Designing a minibinder for a Hyphomicrobiales response regulator

Target, a response regulator from Hyphomicrobiales: MTMQARTSPSRDANRLVGSRILVVEDEFILAWELERELYAAGCASVRLVTLVEEALRELRFWQPDGVLLDLRMRDGLSSLPVADVLHDLGVPFVIVTGQNPDAVSERHRARPFLHKPCPTATILATLSRIMDEPVSTDDQVSHQS

Starting binder, 63 residues: NSFSEEEIREYQIEILEETEEHVYGELKEYEELAKSDPEAAKKYELLKEYMEELHKRKQALEQ

This is the structural model for those sequences.
């Protein structure tokens, strides 16, 4: 998303600008397309991994601001351990997968779920939205009902 | 587990090499289908471009 003025009203803020994004995706044409689109949107760093173990290793030395997560990798392993780590770290993520929603463990059911095929623009917009919506009760104490 | 700069670079090279092997395997699978299927032909050309990109990234890390 490209905006005309950076001093414009805050409604045009894009959380992808300057961000660090991890893409956990074994379909590398899609992953590469996402990488290009993420950099075009202003991300500072984008990392691509195609294995669960690669994703887990990345998270030990690099904490992304947001993650795009497929549920199954090319080694046949579930990426739910990656989702568990991201949850524990408080890192927002969007599930982008061809898998059935039933593959999502209950603790992650509230995460955005995008079923492949899905336009890359929709994926990026969804990611930006969840990175922009960190729910803080301190600022939203009047919204408890 | 702290990682040295060299260990991180070697890990990144390993990821690229594993990805190259996977892309090569898909190039072989699409080679025949690309002759008769326009969508497969598009994917085949993109896979070749991605392989070139992977080579460039690996070369940059090996400096």
């Amino acid at each position: 998303m490209t905006m005309q003025a950076r001093t414009s009203p805050s409604r045009d803020a894009n959380r992808l600008v300057g961000s660090r994004i991890l893409v956990v995706e074994d379909e590398f044409i899609l992953a590469w397309e996402l990488e290009r689109e993420l950099y075009a949107a202003g991300c500072a760093s984008v990392r691509l991994v195609t294995l669960v173990e690669e994703a887990l290793r990345e998270l030990r030395f690099w904490q992304p601001d947001g993650v795009l997560l497929d549920l199954r990798m090319r080694d046949g392993l579930s990426s739910l351990p990656v989702a568990d780590v991201l949850h524990d770290l408080g890192v927002p993520f969007v599930i982008v997968t061809g898998q059935n929603p039933d593959a999502v463990s209950e603790r992650h059911r509230a995460r955005p779920f995008l079923h492949k095929p899905c336009p890359t623009a929709t994926i990026l917009a969804t990611l930006s939205r969840i990175m922009d919506e960190p729910v803080s009760t301190d600022d939203q104490v009047s919204h408890q009902s | 587990n702290s990682f040295s700069e060299e260990e991180i670079r070697e890990y990144q090279i390993e990821i690229l090499e594993e990805t190259e092997e996977h892309v090569y395997g898909e190039l072989k699978e699409y080679e025949e289908l690309a002759k008769s299927d326009p969508e497969a032909a598009k994917k085949y050309e993109l896979l070749k471009e991605y392989m070139e990109e992977l080579h460039k990234r690996k070369q940059a890390l090996e400096q």

The target site offers nonpolar side chains at Phe28, Ile29, Trp32, Leu48, Leu51 and Phe61, among polar and charged ones that include Glu35, Arg47, Thr50, Glu54, Arg57, Glu58 and Arg74. All structures and binding effects here are a prediction model's presumably reasonable guesses, not measurements.

Mutations are always in the binder. Each mutant is built on and compared with the reference, the best design so far. The first reference is the starting binder, which cannot be placed on the target with confidence.

1. What does Phe3Ala do? The mutant roughly matches the reference in silico and is not kept. With either side chain in this loop near the N-terminus, the binder has no reliable placement, so there are no contacts to compare.

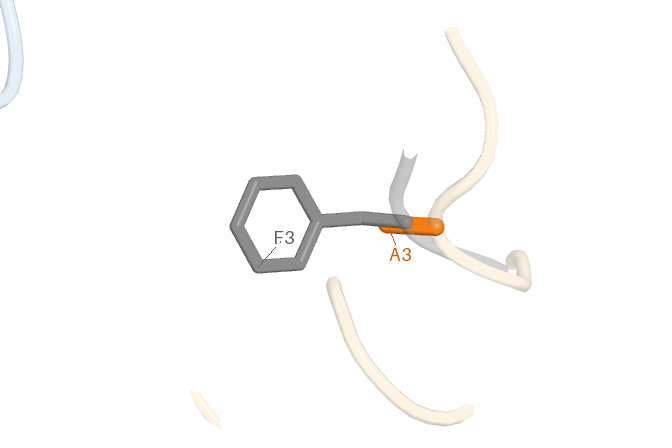
Phe3Ala, with the old binder laid onto the new pose and no target residue near enough to draw; close-ups show old side chains in gray, new ones in orange and target residues in blue. Dashes in these pictures mark polar contacts in a single prediction; the discussion ignores those that don't recur across predictions.

2. How does His22Arg+Lys43Tyr+Tyr50Phe fare? It far outperforms the reference in silico and replaces it. The binder now has a defined position. On helix 1, Arg22 lies against target Phe28 and Leu51, despite the like charge of target Arg74 nearby. On helix 2, Tyr43 meets target Ile29, and Phe50 meets target Phe28 and Trp32. Covering this nonpolar patch probably helps, though no single mutation can take the credit.

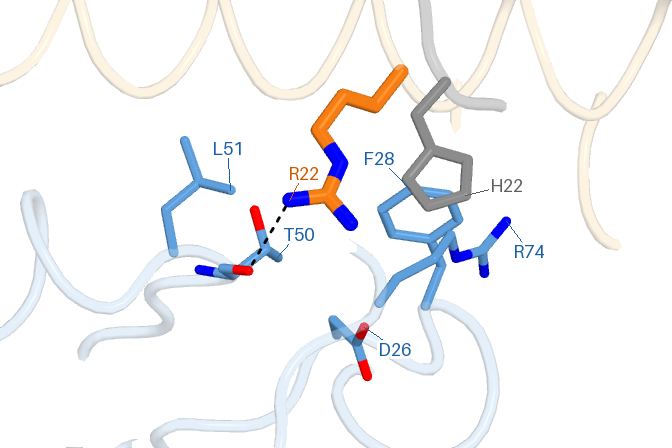
His22Arg with target Asp26, Phe28, Thr50, Leu51 and Arg74.

3. What comes of Val23Leu+Glu26Asp+Leu47Tyr? In silico it underperforms by a wide margin. All three original residues touch target Phe28, while Leu47 also reaches target Ile29 and Glu26 forms a salt bridge with target Arg74. The mutant has no dependable placement, perhaps because larger side chains crowd the patch or the shorter acid falls short of its partner.

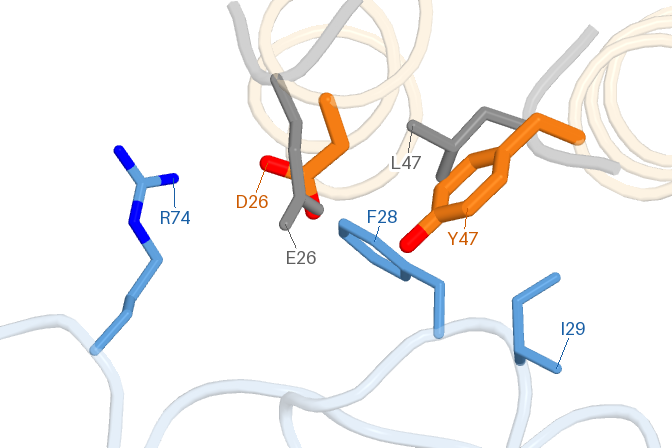
Leu47Tyr and Glu26Asp with target Phe28, Ile29 and Arg74.

4. What is the effect of Tyr11His? This mutant greatly outperforms the reference in silico and takes its place. On helix 1, tyrosine hydrogen-bonds to the backbone of target Glu54 and Glu58. Histidine keeps the packing against target Arg57, Glu58 and Phe61 and hydrogen-bonds to target Glu58. Binder Glu18 also gains a salt bridge with target Arg57, suggesting that the smaller ring lets the helix settle more favorably.

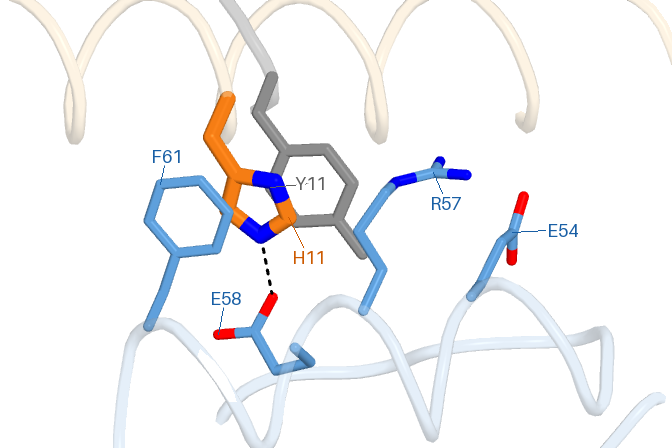
Tyr11His with target Glu54, Arg57, Glu58 and Phe61.

5. How does Arg22Lys compare? It underperforms in silico. Lysine preserves the contact with target Phe28, the hydrogen bond to target Thr50 and the salt bridge with target Glu54, but loses target Leu51. Arginine's broad, flat tip seems to supply packing as well as charge.

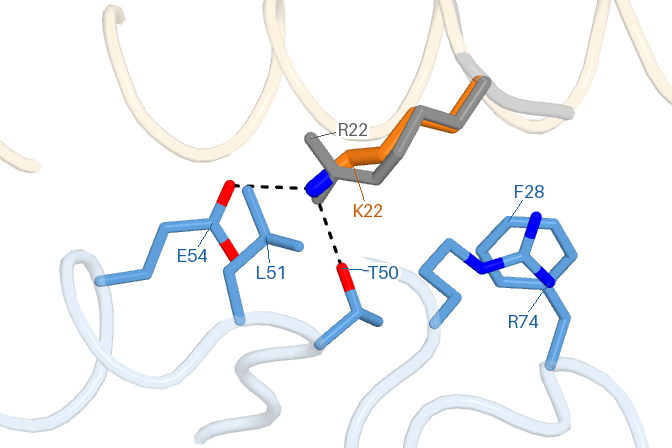
Arg22Lys with target Phe28, Thr50, Leu51, Glu54 and Arg74.

6. What happens with Arg57Ile? The mutant underperforms heavily in silico. Binder Arg57, on helix 2, forms a salt bridge with target Glu35. Isoleucine, shorter and uncharged, makes no lasting target contact, so the missing charge pair is a likely cause.

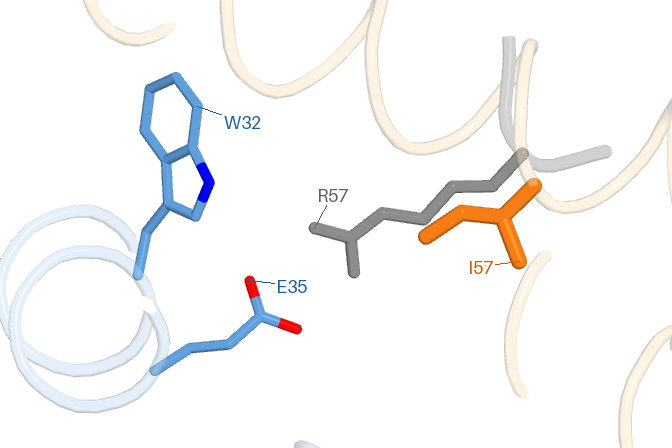
Arg57Ile with target Trp32 and Glu35.

7. What about Asn1Thr? It is about level with the reference in silico and is not adopted. The binder's terminal asparagine only grazes target Arg60, and threonine finds no regular partner. So faint a contact appears dispensable.

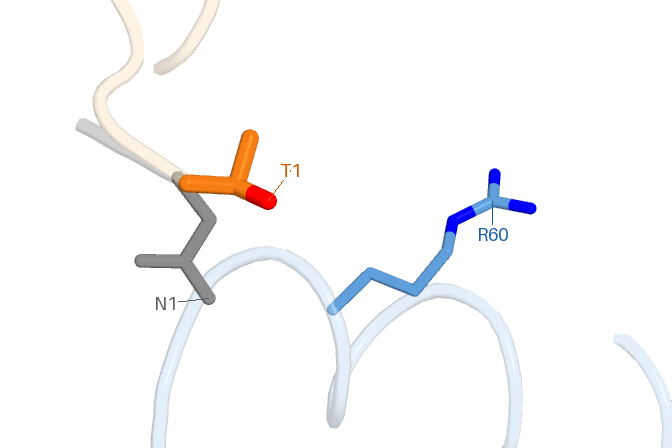
Asn1Thr with target Arg60.

8. How does Asp37Ser+Glu49Met+Gln59Arg do? Performance in silico is essentially unchanged, and the reference stays. Binder positions 37, in a loop, and 59, on helix 2, have no persistent target contact before or after. Methionine at 49 rests on target Trp32 as glutamate does, which suggests that this contact does not need a charge.

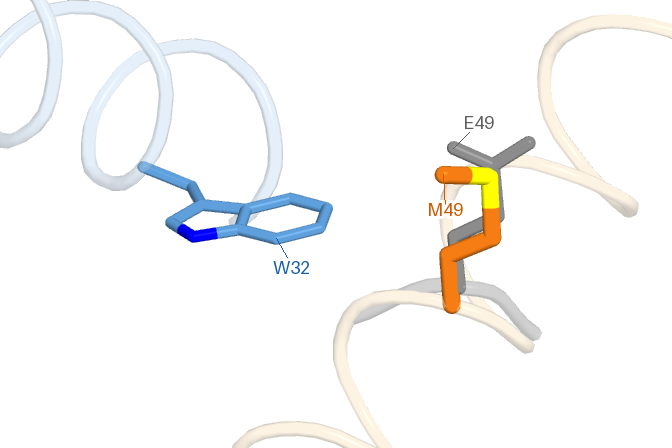
Glu49Met with target Trp32.

9. What follows from Ile8Lys+Glu20Met+Pro38Glu? The mutant outperforms in silico and becomes the reference. Binder position 8 on helix 1 just brushes target Phe61 with either residue, and positions 20 and 38 have no stable target contact, so the contacts do not explain the gain. An effect on the binder's own helices is possible.

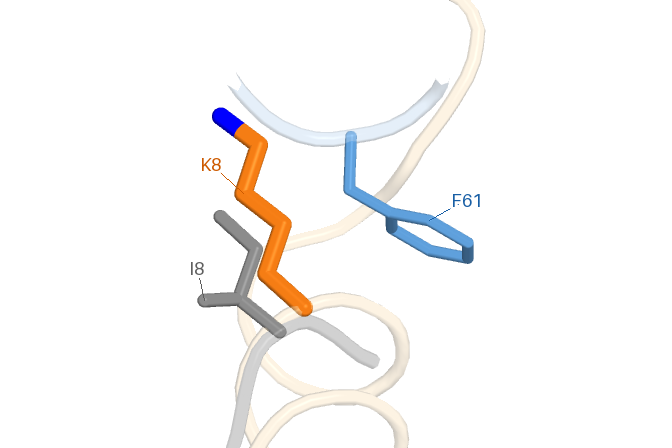
Ile8Lys with target Phe61.

10. Where does Thr19Lys+Leu46Trp+Phe50Trp land? It strongly underperforms in silico. In the reference, Thr19 skims target Phe28 and Glu54, Leu46 touches target Ile29, and Phe50 nestles among target Phe28, Trp32 and Leu48. The mutant can no longer be placed reliably. Two tryptophans may be too bulky here, though the lysine could also contribute.

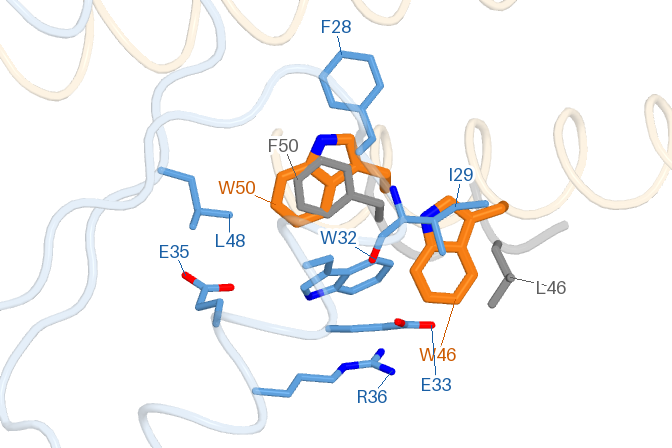
Phe50Trp and Leu46Trp with target residues including Phe28, Ile29, Trp32 and Leu48.

11. What does Phe3Ser+Phe50Tyr+Glu53Ile do? In silico this mutant underperforms by a large margin. Its position becomes uncertain, where the reference sets Phe3 against target Phe61 and both Phe50 and Glu53 against target Trp32. Removing a ring at 3, adding a hydroxyl at 50 and putting a branched residue in the helix at 53 are all plausible costs.

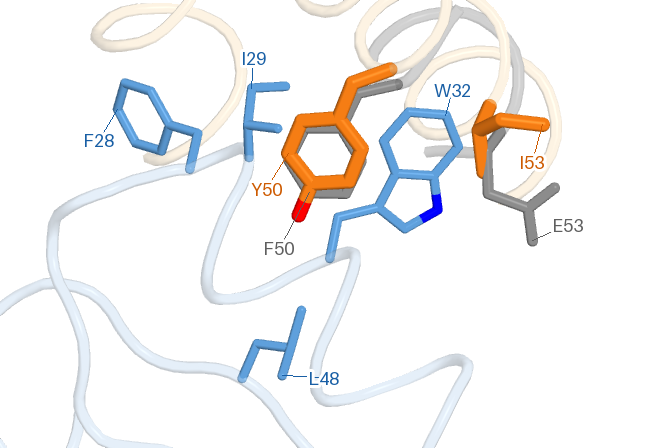
Phe50Tyr and Glu53Ile with target Phe28, Ile29, Trp32 and Leu48.

12. How does Arg57Val fare? It underperforms the reference in silico. Like isoleucine earlier, valine gives up the salt bridge with target Glu35 and offers no steady contact in return. Both results point to a need for a long, positive side chain.

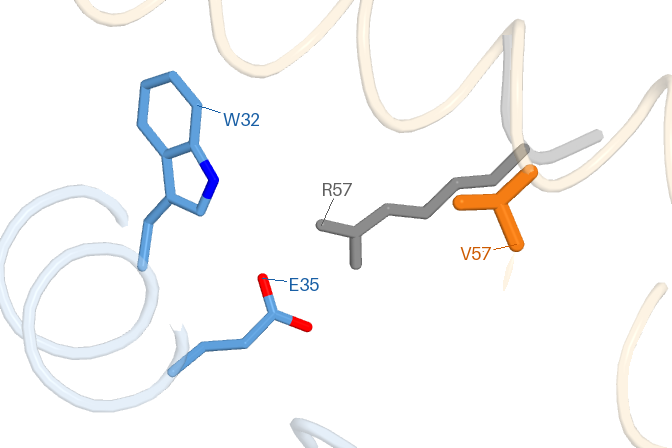
Arg57Val with target Trp32 and Glu35.

13. What is the effect of Phe3Glu? The mutant underperforms sharply in silico. Phenylalanine lies against target Phe61, whereas glutamate holds no contact, so ring-against-ring packing probably matters in this loop. Phe3Ala presumably makes no difference in mutant 1 because that binder has no settled interface to lose.

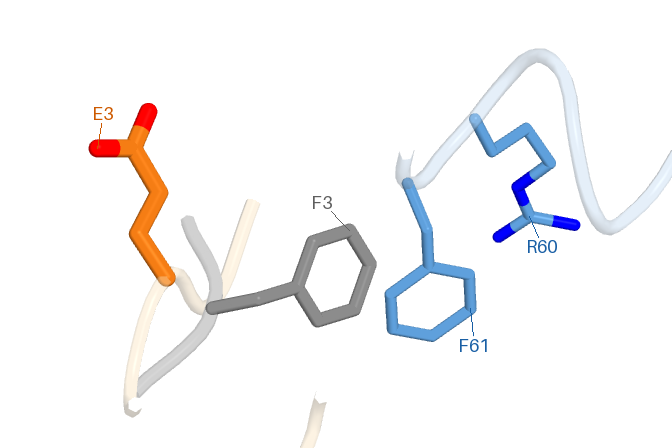
Phe3Glu with target Arg60 and Phe61.

14. What comes of Glu7Met+Glu26Ile+Glu49Asp? It far underperforms the reference in silico. Met7 on helix 1 turns a glancing contact with target Phe61 into packing, but binder Phe3 loses its hold on that ring. Ile26 keeps target Phe28, now also met by binder Thr19, yet cannot pair with target Arg74. Asp49 still touches target Trp32. The lost contacts may outweigh the new ones.

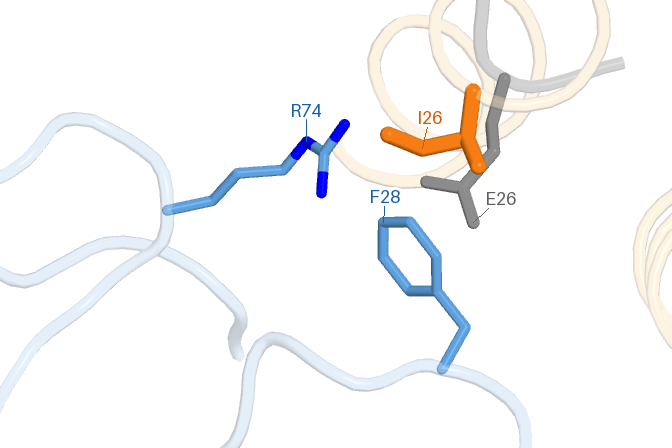
Glu26Ile with target Phe28 and Arg74.

15. How does Gln12Glu+Glu18Asp+Phe50Tyr compare? In silico, it underperforms. Glu12 on helix 1 adds a salt bridge to its packing with target Arg47. However, the shorter Asp18 loses the bridge to target Arg57 while staying near the like charge of target Glu54. Tyr50 keeps target Phe28 and Trp32 but loses target Leu48. Either loss could be responsible.

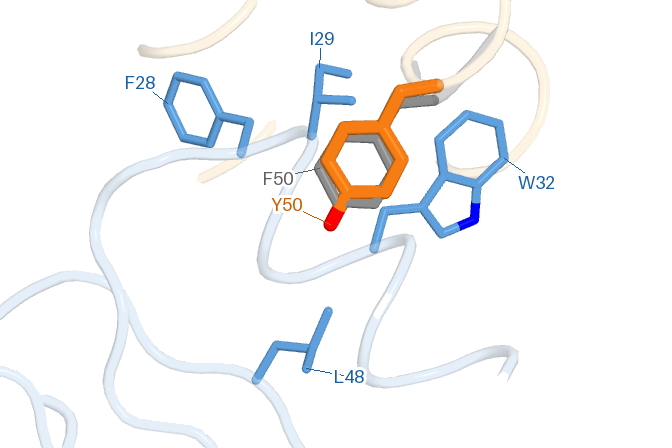
Phe50Tyr with target Phe28, Ile29, Trp32 and Leu48.

16. What happens with Gln12Leu+Ile15Tyr+Glu49Pro? This mutant greatly underperforms in silico. On helix 1, Ile15 rests on target Glu54, whereas Tyr15 lies against target Arg47 and Leu48 and hydrogen-bonds to the latter's backbone. Leu12 and Pro49 retain only faint contact with target Arg47 and Trp32, respectively. Binder His11 also leaves target Arg57, and binder Arg22 loses its bond to target Thr50. Proline may distort helix 2, or tyrosine may displace helix 1.

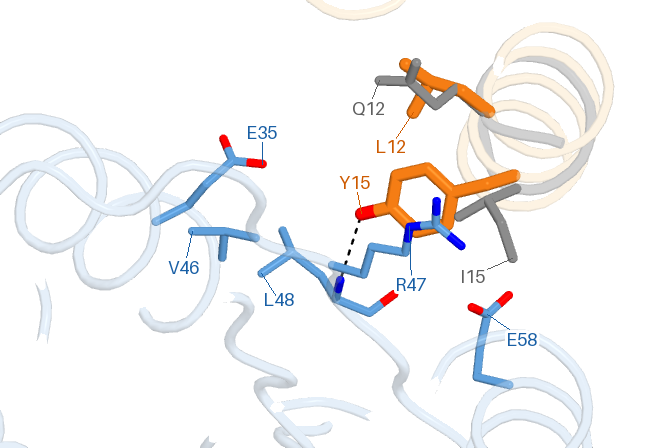
Ile15Tyr and Gln12Leu, with the old binder laid onto the new pose, beside target Glu35, Val46, Arg47, Leu48 and Glu58.

17. Where does Phe3Tyr+Thr19Val+Glu53Arg land? It underperforms in silico, despite several new contacts. Tyr3 keeps target Phe61, Val19 only skims the surface, and Arg53 keeps target Trp32 while adding a salt bridge with target Glu35. Binder Gln12 gains a hydrogen bond to target Arg47. Binder Ile15 now meets target Arg57 and Glu58, but binder His11 loses its contacts with both, which may be the greater cost.

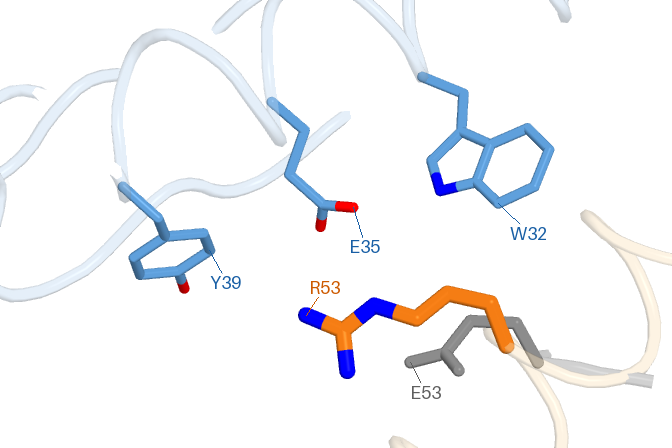
Glu53Arg with target Trp32, Glu35 and Tyr39.

18. What does Arg22Thr do? The reference outperforms it in silico. Threonine touches target Phe28 and Arg74 but loses arginine's contacts with target Thr50, Leu51 and Glu54, probably for lack of both reach and charge.

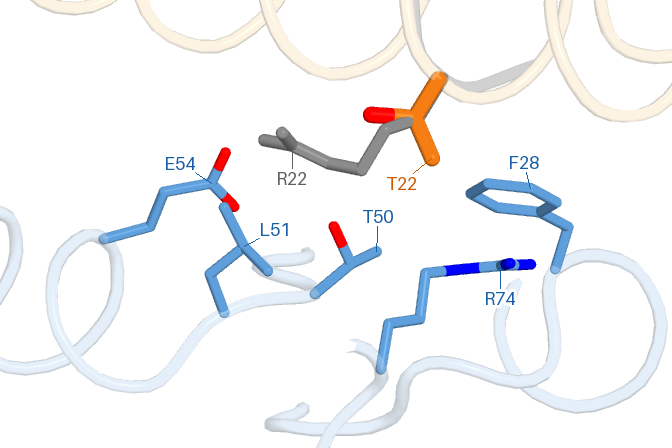
Arg22Thr with target Phe28, Thr50, Leu51, Glu54 and Arg74.

19. How does Arg22Tyr fare? The mutant underperforms in silico. Its ring covers target Phe28, Leu51 and Arg74, but the hydrogen bond to target Thr50 and the salt bridge with target Glu54 disappear. Since lysine keeps those polar contacts and also falls short, arginine's advantage seems to lie in combining them with broad packing.

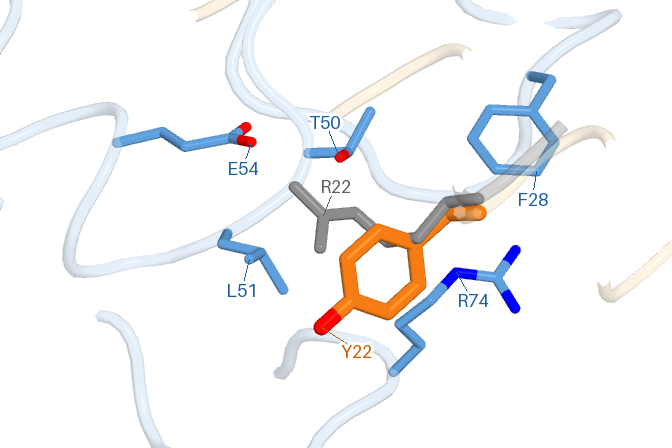
Arg22Tyr with target Phe28, Thr50, Leu51, Glu54 and Arg74.

The best design overall is mutant 9, which carries Ile8Lys+Tyr11His+Glu20Met+His22Arg+Pro38Glu+Lys43Tyr+Tyr50Phe. It far outperforms the starting binder in silico, and its interface is predicted with confidence.

Its sequence: NSFSEEEKREHQIEILEETMERVYGELKEYEELAKSDEEAAKYYELLKEFMEELHKRKQALEQ

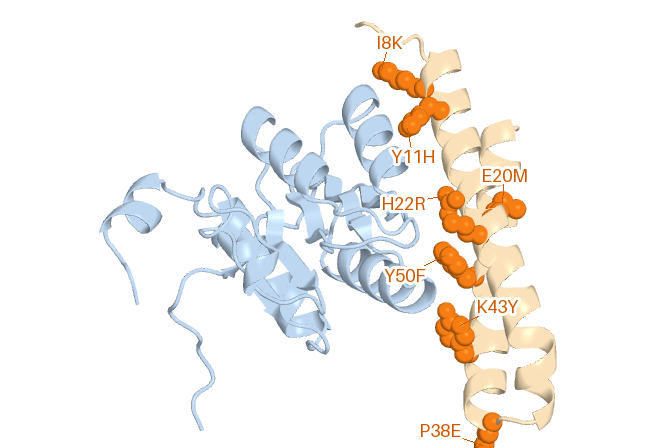
The whole final complex, with the target in pale blue, the binder in pale orange and side chains that differ from the start as orange spheres.

Against this target, the predictions favor close nonpolar cover of target Phe28, Ile29 and Trp32. Binder Val23, Tyr43, Leu46, Leu47 and Phe50 provide it, with Glu49 and Glu53 also lying against the tryptophan; methionine appears acceptable at 49. Around target Phe61, they favor phenylalanine at binder position 3 and histidine at 11, the latter hydrogen-bonded to target Glu58. Binder Gln12 and Ile15 add packing along helix 1.

They also favor charged side chains long enough to reach their partners: binder Glu18 for target Arg57, binder Glu26 for target Arg74, and binder Arg57 for target Glu35. At binder position 22 they prefer arginine, which packs, hydrogen-bonds and pairs with target Glu54 all at once.

Single mutations argue against lysine, threonine or tyrosine at binder position 22, branched nonpolar residues at 57, and glutamate at 3. Less certainly, because the evidence comes from combined mutations, the predictions disfavor extra bulk at 15, 23, 46, 47 or 50, shorter acids at 18 or 26, proline at 49, and new contacts gained at the expense of binder Phe3 or His11.